Student: The target is the lysozyme inhibitor LprI-like N-terminal domain-containing protein from Betaproteobacteria.

Target sequence: MKRASILAVTCLWMSSAAHAENMDCKNASDQLSLNRCADIEYQAADQKLNDIYSKLLKKVSPHGKPRLQKAERAWVAYRDVQCDFLASSPSPYSAQPMIHAYCLSRLTQAQTKLLDEQLHCQEGDIGCGQQ

Starting minibinder: QSPSVELAFRAHEVARREGLQLSSAPASVTELSDGIDEAVSRLPDGRLLVITRRQVGDDVEFTSRLKREDEQ

Here is the predicted structure of the unmutated complex.
């Protein structure tokens, strides 16, 4: 019944992330809603990539692991500078977050497809990397 | 991708290519039929940018056109 128990209980109940799930992205038409919806879609794509990447890291050999990590770091740097360029002159500027998030989402989905193909290489595909 | 985000992004892409200025006013988005959506954006010069998104099987097709509107 001591002081520490009260503090922990209070903090746990306020960590809900319900705000993102209330957006009606089907009917979004104002720029602020479109920006948020594009961000939501990017966050989902990024999580899927991270899940696939984690699985691939567990599958690859000790020799393959540092090569995969180096390739993924280079790809993240490419994604970031490419989308900074694509979103560098939005008109109007209020669309910049939507343009940027959509660019990130499209590149992230393409990378996920490439890594997913590597994850399923045991079906005799000669195009797979050294795993 | 939601149709609204895709239509809005395509409008900005077309505007960049054609040297058009989009206003900050919201586009008017309408579902014309199942799998066909249309966004109409008013340009500051009074023209309308019309983007159509058509679902074709698993693919999406976009078309764009500029319309003149008589001055009010």
């Amino acid at each position: 019944m001591k002081r520490a128990s009260i503090l922990a209980v209070t903090c746990l109940w306020m960590s809900s992330a319900a705000h993102a799930e209330n957006m009606d992205c089907k009917n979004a038409s104002d720029q602020l809603s479109l920006n948020r919806c594009a961000d939501i879609e990017y966050q989902a794509a990024d999580q899927k990539l991270n899940d696939i990447y984690s699985k691939l890291l567990k599958k690859v050999s000790p020799h393959g692991k540092p090569r995969l990590q180096k390739a993924e770091r280079a790809w993240v740097a490419y994604r970031d500078v490419q989308c900074d360029f694509l979103a560098s002159s939005p008109s109007p500027y209020s669309a910049q977050p939507m343009i940027h998030a959509y660019c990130l989402s499209r590149l992230t989905q393409a990378q996920t497809k490439l890594l997913d193909e590597q994850l399923h290489c045991q079906e005799g595909d000669i195009g797979c990397g050294q795993q | 991708q939601s149709p609204s985000v895709e239509l809005a992004f395509r409008a900005h892409e077309v505007a960049r290519r054609e040297g058009l200025q989009l206003s900050s006013a919201p586009a008017s988005v309408t579902e014309l039929s199942d799998g066909i959506d249309e966004a109409v954006s008013r340009l500051p010069d009074g023209r309308l940018l019309v983007i159509t998104r058509r679902q074709v099987g698993d693919d999406v097709e976009f078309t764009s056109r500029l319309k003149r509107e008589d001055e009010q």

Tutor: All structures and binding changes here are computed predictions, and none has been checked by measurement.

Student: What does R16A/Q21L do to the binder?

Tutor: Computed binding stays about the same. These mutations remove a charge from the first helix and a polar group from the following loop. Neither design docks convincingly, so there are no contacts to compare, and the starting sequence remains the parent.

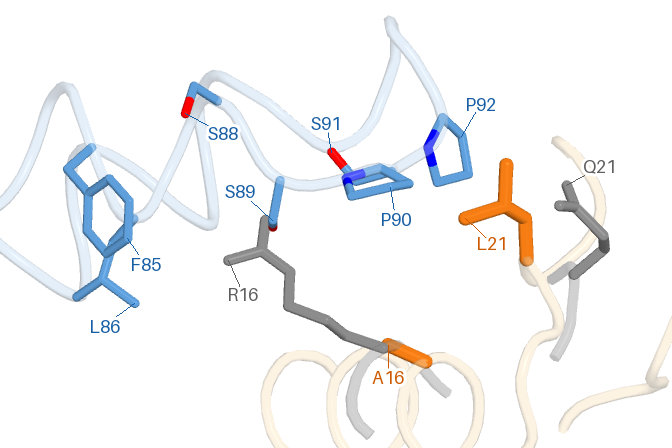
R16A/Q21L near target F85, L86 and S88 to P92, with old side chains in gray, new ones in orange and target residues in blue. Only one of the repeated predictions is pictured each time, with dashes for its possible hydrogen bonds; some don't hold up in repeat predictions, and the text doesn't count them.

Student: What about S4D, early in the first helix?

Tutor: It is predicted to diminish binding. Aspartate adds a negative charge, but with no reliable placement before or after, the structures cannot say why that hurts.

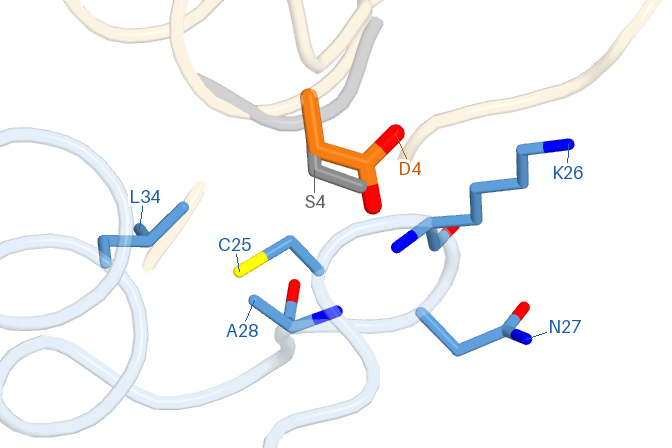
S4D with target C25 to A28 and L34.

Student: And E6L, in the same helix?

Tutor: Computed binding goes down. Trading an acid for a hydrophobic side chain leaves the docking uncertain, so this result is also unexplained.

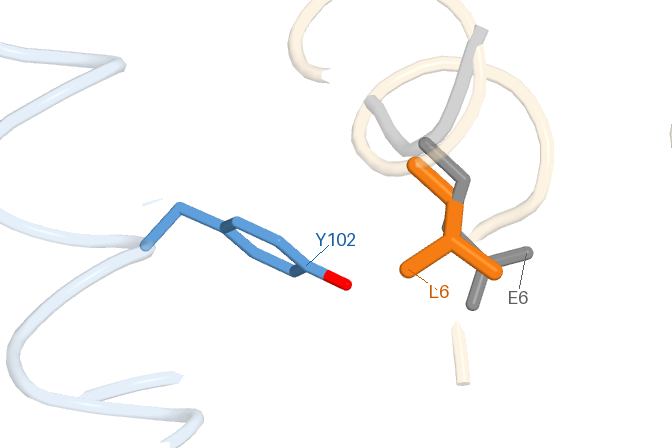
E6L with target Y102.

Student: How does V29M fare?

Tutor: It is a predicted gain, and the variant becomes the parent. The binder now settles into a defined position, with M29, on its first strand, resting against target L34. Methionine is longer and more flexible than valine, and may reach a hydrophobic surface that valine cannot.

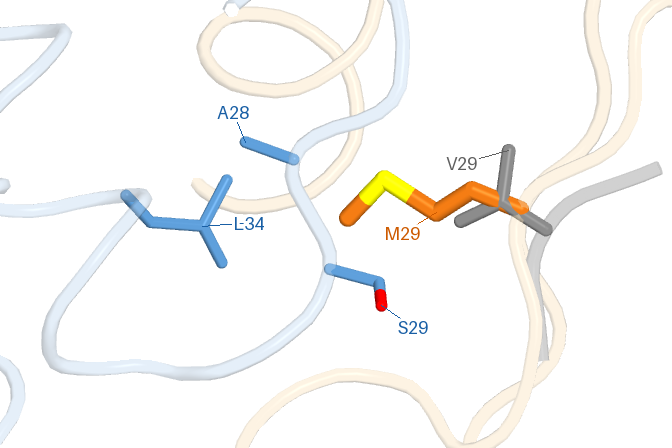
V29M with target A28, S29 and L34.

Student: What happens with S24E?

Tutor: Computed binding hardly moves, so the parent stays. In this binder loop, glutamate only grazes target P92, as serine does. Elsewhere, binder Q1 loses its contact with target E41.

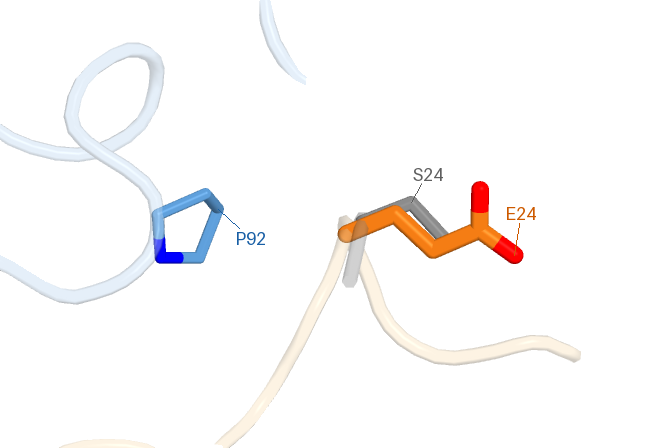
S24E with target P92.

Student: And S2R/M29E?

Tutor: The pair is computed to be unfavorable, and the docking becomes uncertain. In the parent, binder S2 hydrogen bonds to target E41 and the backbone of target C25, while M29 lies against target L34. Arginine may be too bulky for the first site, and glutamate is a poor partner for leucine. Either could be responsible.

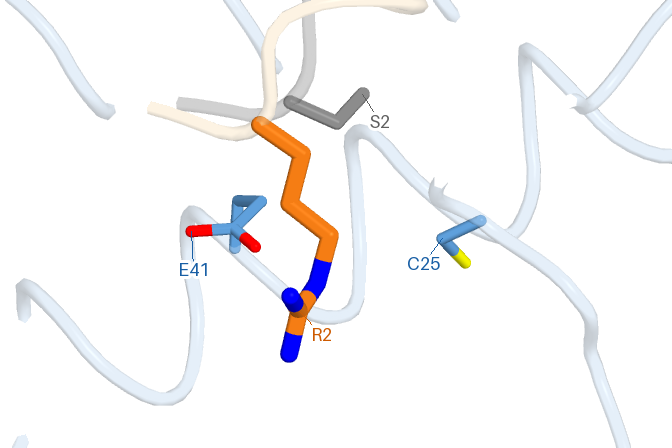
S2R with target C25 and E41.

Student: What does L22A do?

Tutor: It gives a predicted loss, with no dependable docking. This loop leucine only brushes target S91 and P92, so its contacts explain little. It may help hold the binder's loop in shape.

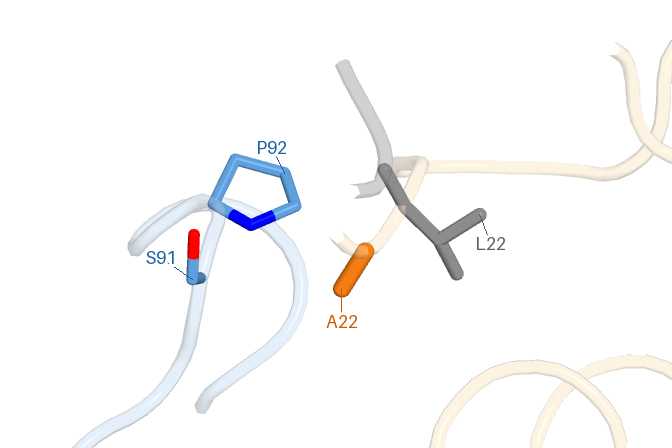
L22A with target S91 and P92.

Student: How about F9L/M29A?

Tutor: Computed binding goes down sharply, and the binder loses its defined position. In the parent, F9 on the first helix nestles against target L86, I99 and Y102, and M29 meets target L34. Shrinking both probably strips away hydrophobic contact at two sites, though their shares cannot be separated.

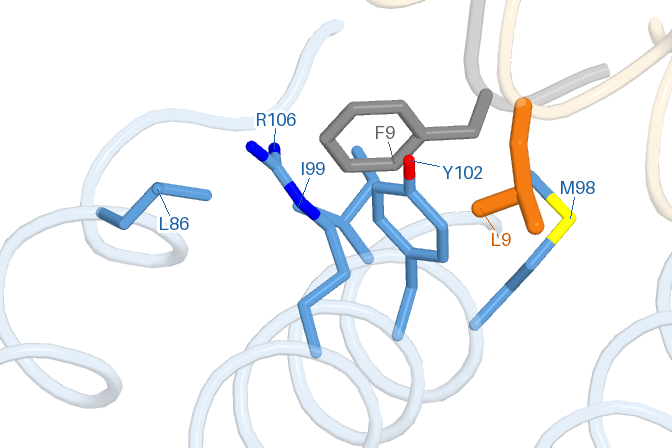
F9L with target L86, M98, I99, Y102 and R106.

Student: What comes of S4Y?

Tutor: No real change is predicted, and it is not kept. Serine hydrogen bonds to the backbone of target K26 and A28, whereas tyrosine lies against K26 and N27. Binder M29 also picks up target S29. The added packing may offset the lost hydrogen bonds.

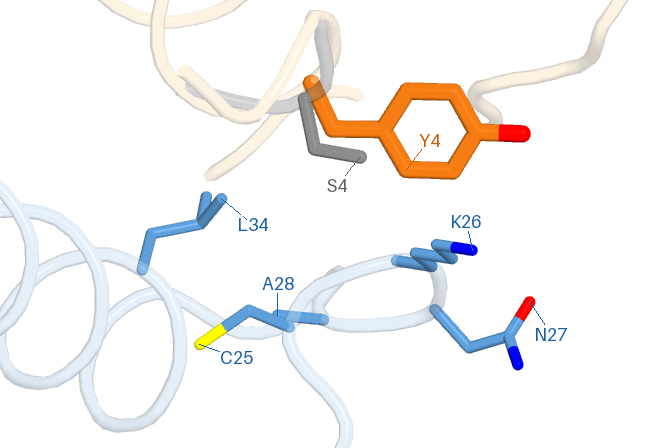
S4Y with target C25 to A28 and L34.

Student: And A8V?

Tutor: That is a large predicted loss. Binder A8, in the first helix, sits against target L34 and M98, and with valine no reliable complex emerges. The space probably fits a methyl group and little more. Valine's branching also suits a helix less well.

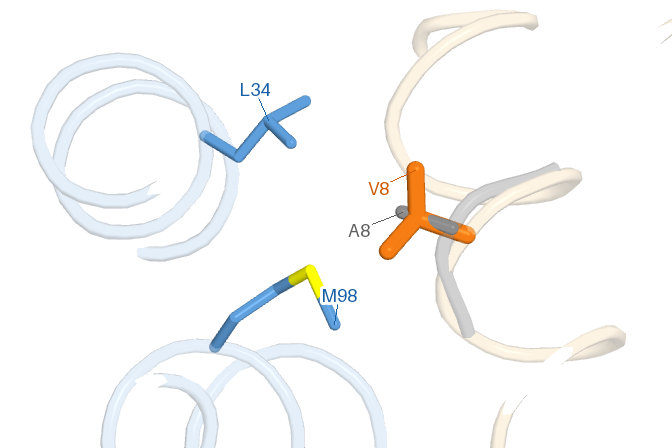
A8V with target L34 and M98.

Student: What about S4T/F9Y/S41Y?

Tutor: The set is predicted to boost binding, and all three mutations enter the parent. T4 hydrogen bonds to the backbone of target C25, replacing serine's bonds to K26 and A28, and packs against A28. Y9 keeps an aromatic ring on target I99 and Y102, though the L86 contact drops out. Position 41, on the second strand, has no lasting target contact either way.

The surroundings shift too. Binder H12 meets target P92 and binder P26 meets target S29 and L34, while binder A25 eases away from target D30 and Q31. No single mutation can take the credit.

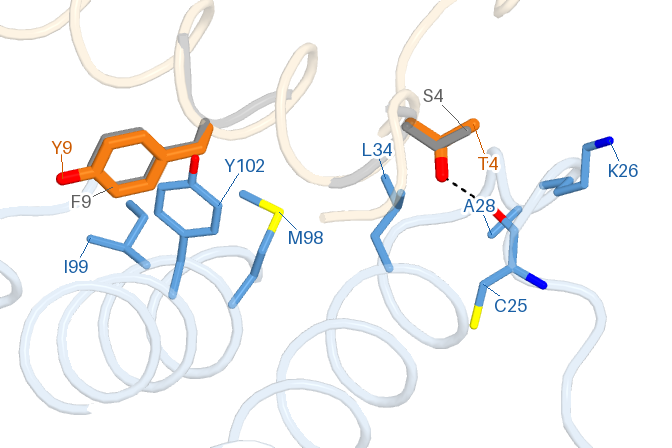
S4T/F9Y with target C25, K26, A28, L34, M98, I99 and Y102.

Student: How does A8F/S23T turn out?

Tutor: Computed binding falls steeply, leaving no trustworthy docking. Loop residue S23 only skims target P92, while A8 fits against target L34 and M98. Given the valine result, crowding by phenylalanine is the likelier cause, but S23T may contribute.

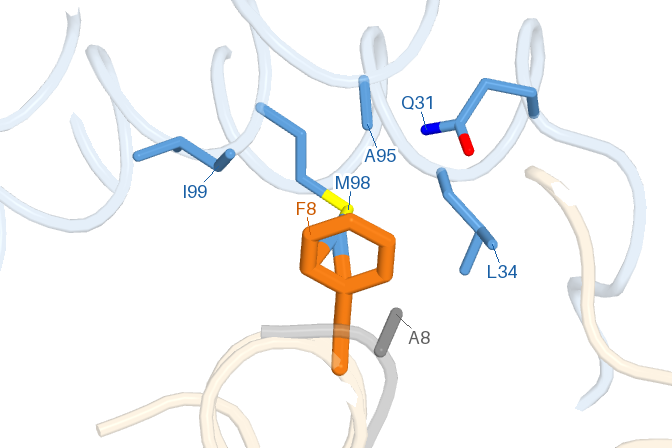
A8F with target Q31, L34, A95, M98 and I99.

Student: And S24E/A25G?

Tutor: Computed binding goes up substantially, making this the new parent. S24 only grazes target Q31, P92 and S94, but E24 packs against P92 and hydrogen bonds to S94. A25 lightly touches target S29, D30 and Q31, and G25 brushes only Q31. Binder H12 gives up its contact with target P92.

Glycine may let the loop bend so that glutamate reaches the serine hydroxyl. S24E alone was neutral in an earlier parent, so the predicted gain could come from G25, the pairing, or the changed background.

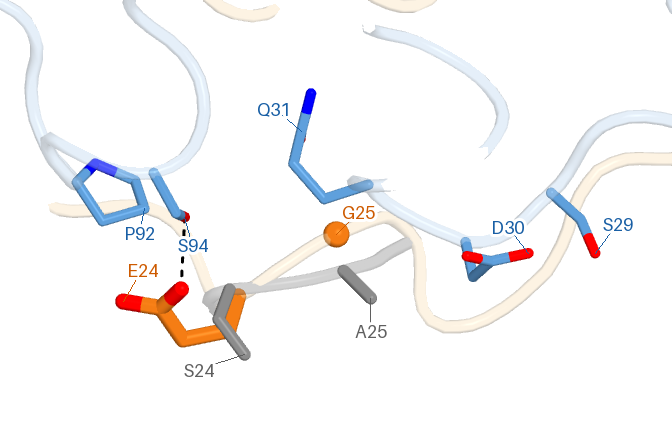
S24E/A25G with target S29, D30, Q31, P92 and S94.

Student: What does T4I/E24D/Y41R do?

Tutor: It is computed to be strongly unfavorable, and the docking is no longer clear. Isoleucine lacks the hydroxyl that T4 offers to the backbone of target C25. Aspartate is shorter than glutamate and may fall short of target S94. Y41 has no stable contact to lose, though an indirect effect is possible.

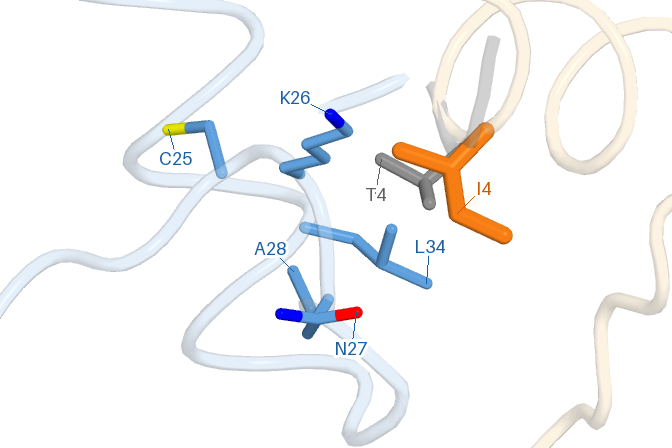
T4I with target C25 to A28 and L34.

Student: And T4L/L20H/Y41M?

Tutor: A large loss is predicted. L4 rests on target N27, giving up threonine's bond to C25 and its packing on A28. Loop residue 20 goes from no steady contact to brushing target S91, and position 41 still makes none. Binder H12 trades target I99 for P92, M98 and a hydrogen bond to Q31, while binder E24 loses both P92 and S94. The new contacts apparently do not compensate, but no one mutation can be blamed.

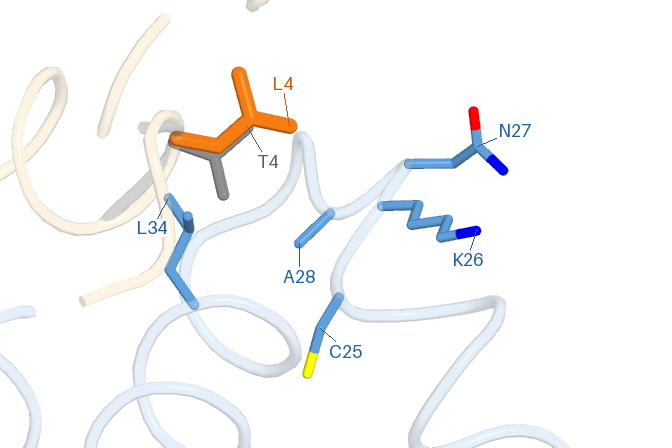
T4L with target C25 to A28 and L34.

Student: What about A8N?

Tutor: It is predicted to diminish binding. Asparagine still touches target L34 and M98, but puts a larger, polar group against hydrophobic side chains. The binder seems to shift: its S2 and V5 gain contacts with target E41, and T4 bonds to the backbone of target K26, while Q1 loses E41 and M29 loses L34. This again suggests a tight site.

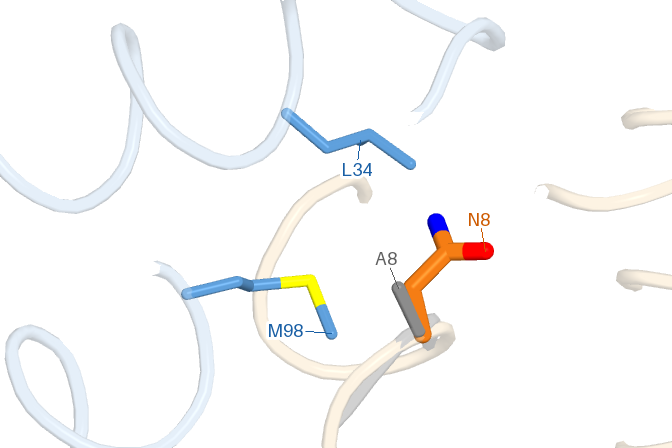
A8N with target L34 and M98.

Student: How does E13D/L22N/S23D fare?

Tutor: Computed binding drops a long way, and no clear placement remains. The original residues make only glancing contacts: helix residue E13 with target R106, L22 with target S91 and P92, and S23 with P92. Those do not explain so large an effect. A disturbed binder loop is one possibility.

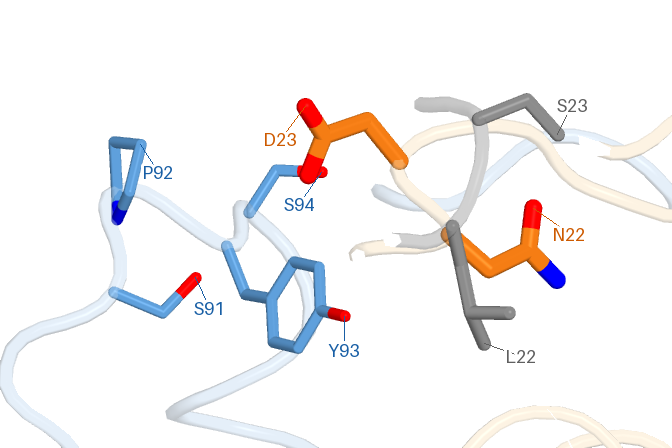
L22N/S23D with target S91, P92, Y93 and S94.

Student: And Y9R/T52L?

Tutor: That pair is a large predicted loss. In this parent, Y9 touches target L86, I99 and Y102, and arginine keeps only the last two. Binder Q1 also loses target E41, and binder T4 loses target A28. A flexible, charged side chain probably covers this hydrophobic patch less well than a ring. Position 52, on the third strand, makes no steady target contact, but T52L could affect the fold.

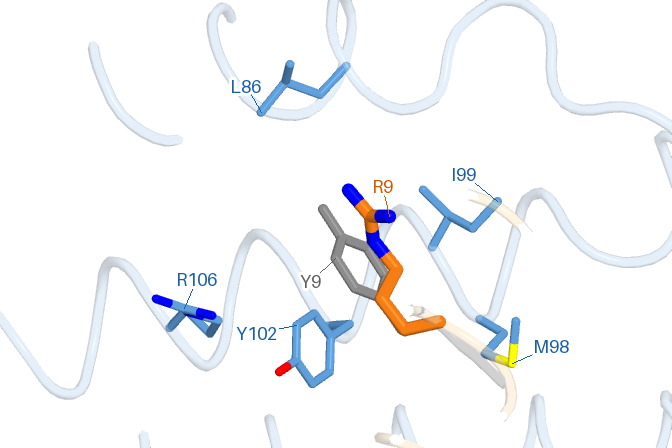
Y9R with target L86, M98, I99, Y102 and R106.

Student: What happens with L22F?

Tutor: Computed binding goes down markedly. Where leucine grazes target S91 and P92, F22 makes a backbone hydrogen bond to S91, and binder T4 gains one to the backbone of target A28. However, binder E24 loses its hold on target P92 and S94. Since alanine is also unfavorable here, leucine may be the size that best positions the loop.

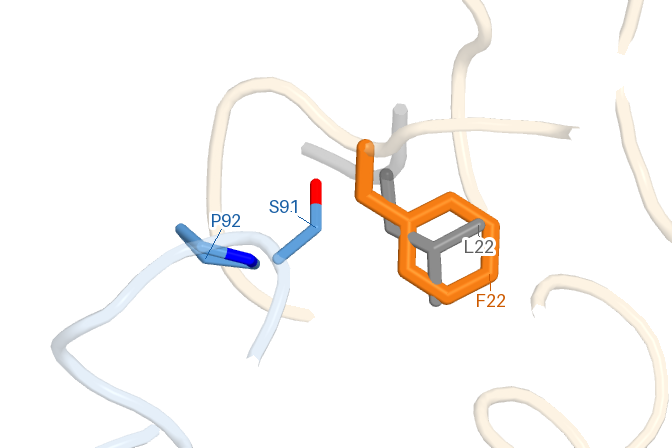
L22F with target S91 and P92.

Student: Which design comes out best overall?

Tutor: The one carrying S4T/F9Y/S24E/A25G/V29M/S41Y. Its computed binding is far above that of the start, and its interface is confidently predicted.

Final sequence: QSPTVELAYRAHEVARREGLQLSEGPASMTELSDGIDEAVYRLPDGRLLVITRRQVGDDVEFTSRLKREDEQ

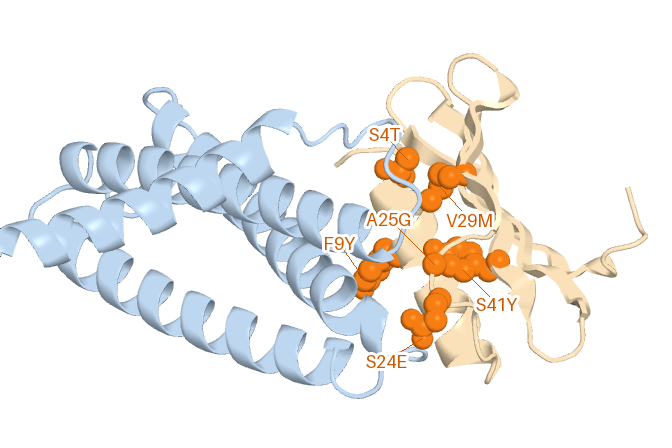
The whole final complex, with the target in pale blue, the binder in pale orange and side chains that differ from the start as orange spheres.

Student: So what does this target want from a binder?

Tutor: The predictions favor a helix laid along its hydrophobic surface. That means a small alanine at binder position 8 against target L34 and M98, and an aromatic ring at 9 against L86, I99 and Y102. Binder V5 adds packing on target C37, A38 and Y102, and H12 on A95 and I99. Beside the helix, methionine at 29 joins binder P26 against target S29 and L34.

Polar contacts line the edges. Binder T4 bonds to the backbone of target C25, although tyrosine was tolerated there in an earlier parent. Binder Q1 bonds to target S105, and binder H12 and Q21 to target S91. In the binder's loop, the predictions favor leucine at 22 and glutamate at 24 paired with glycine at 25, with the glutamate reaching target P92 and S94.

They disfavor enlarging position 8 or swapping leucine 22 for a much smaller or bulkier residue. With less certainty, since those mutations came in groups, they also argue against losing the ring at 9, shortening or charging 29, and placing leucine or isoleucine at 4.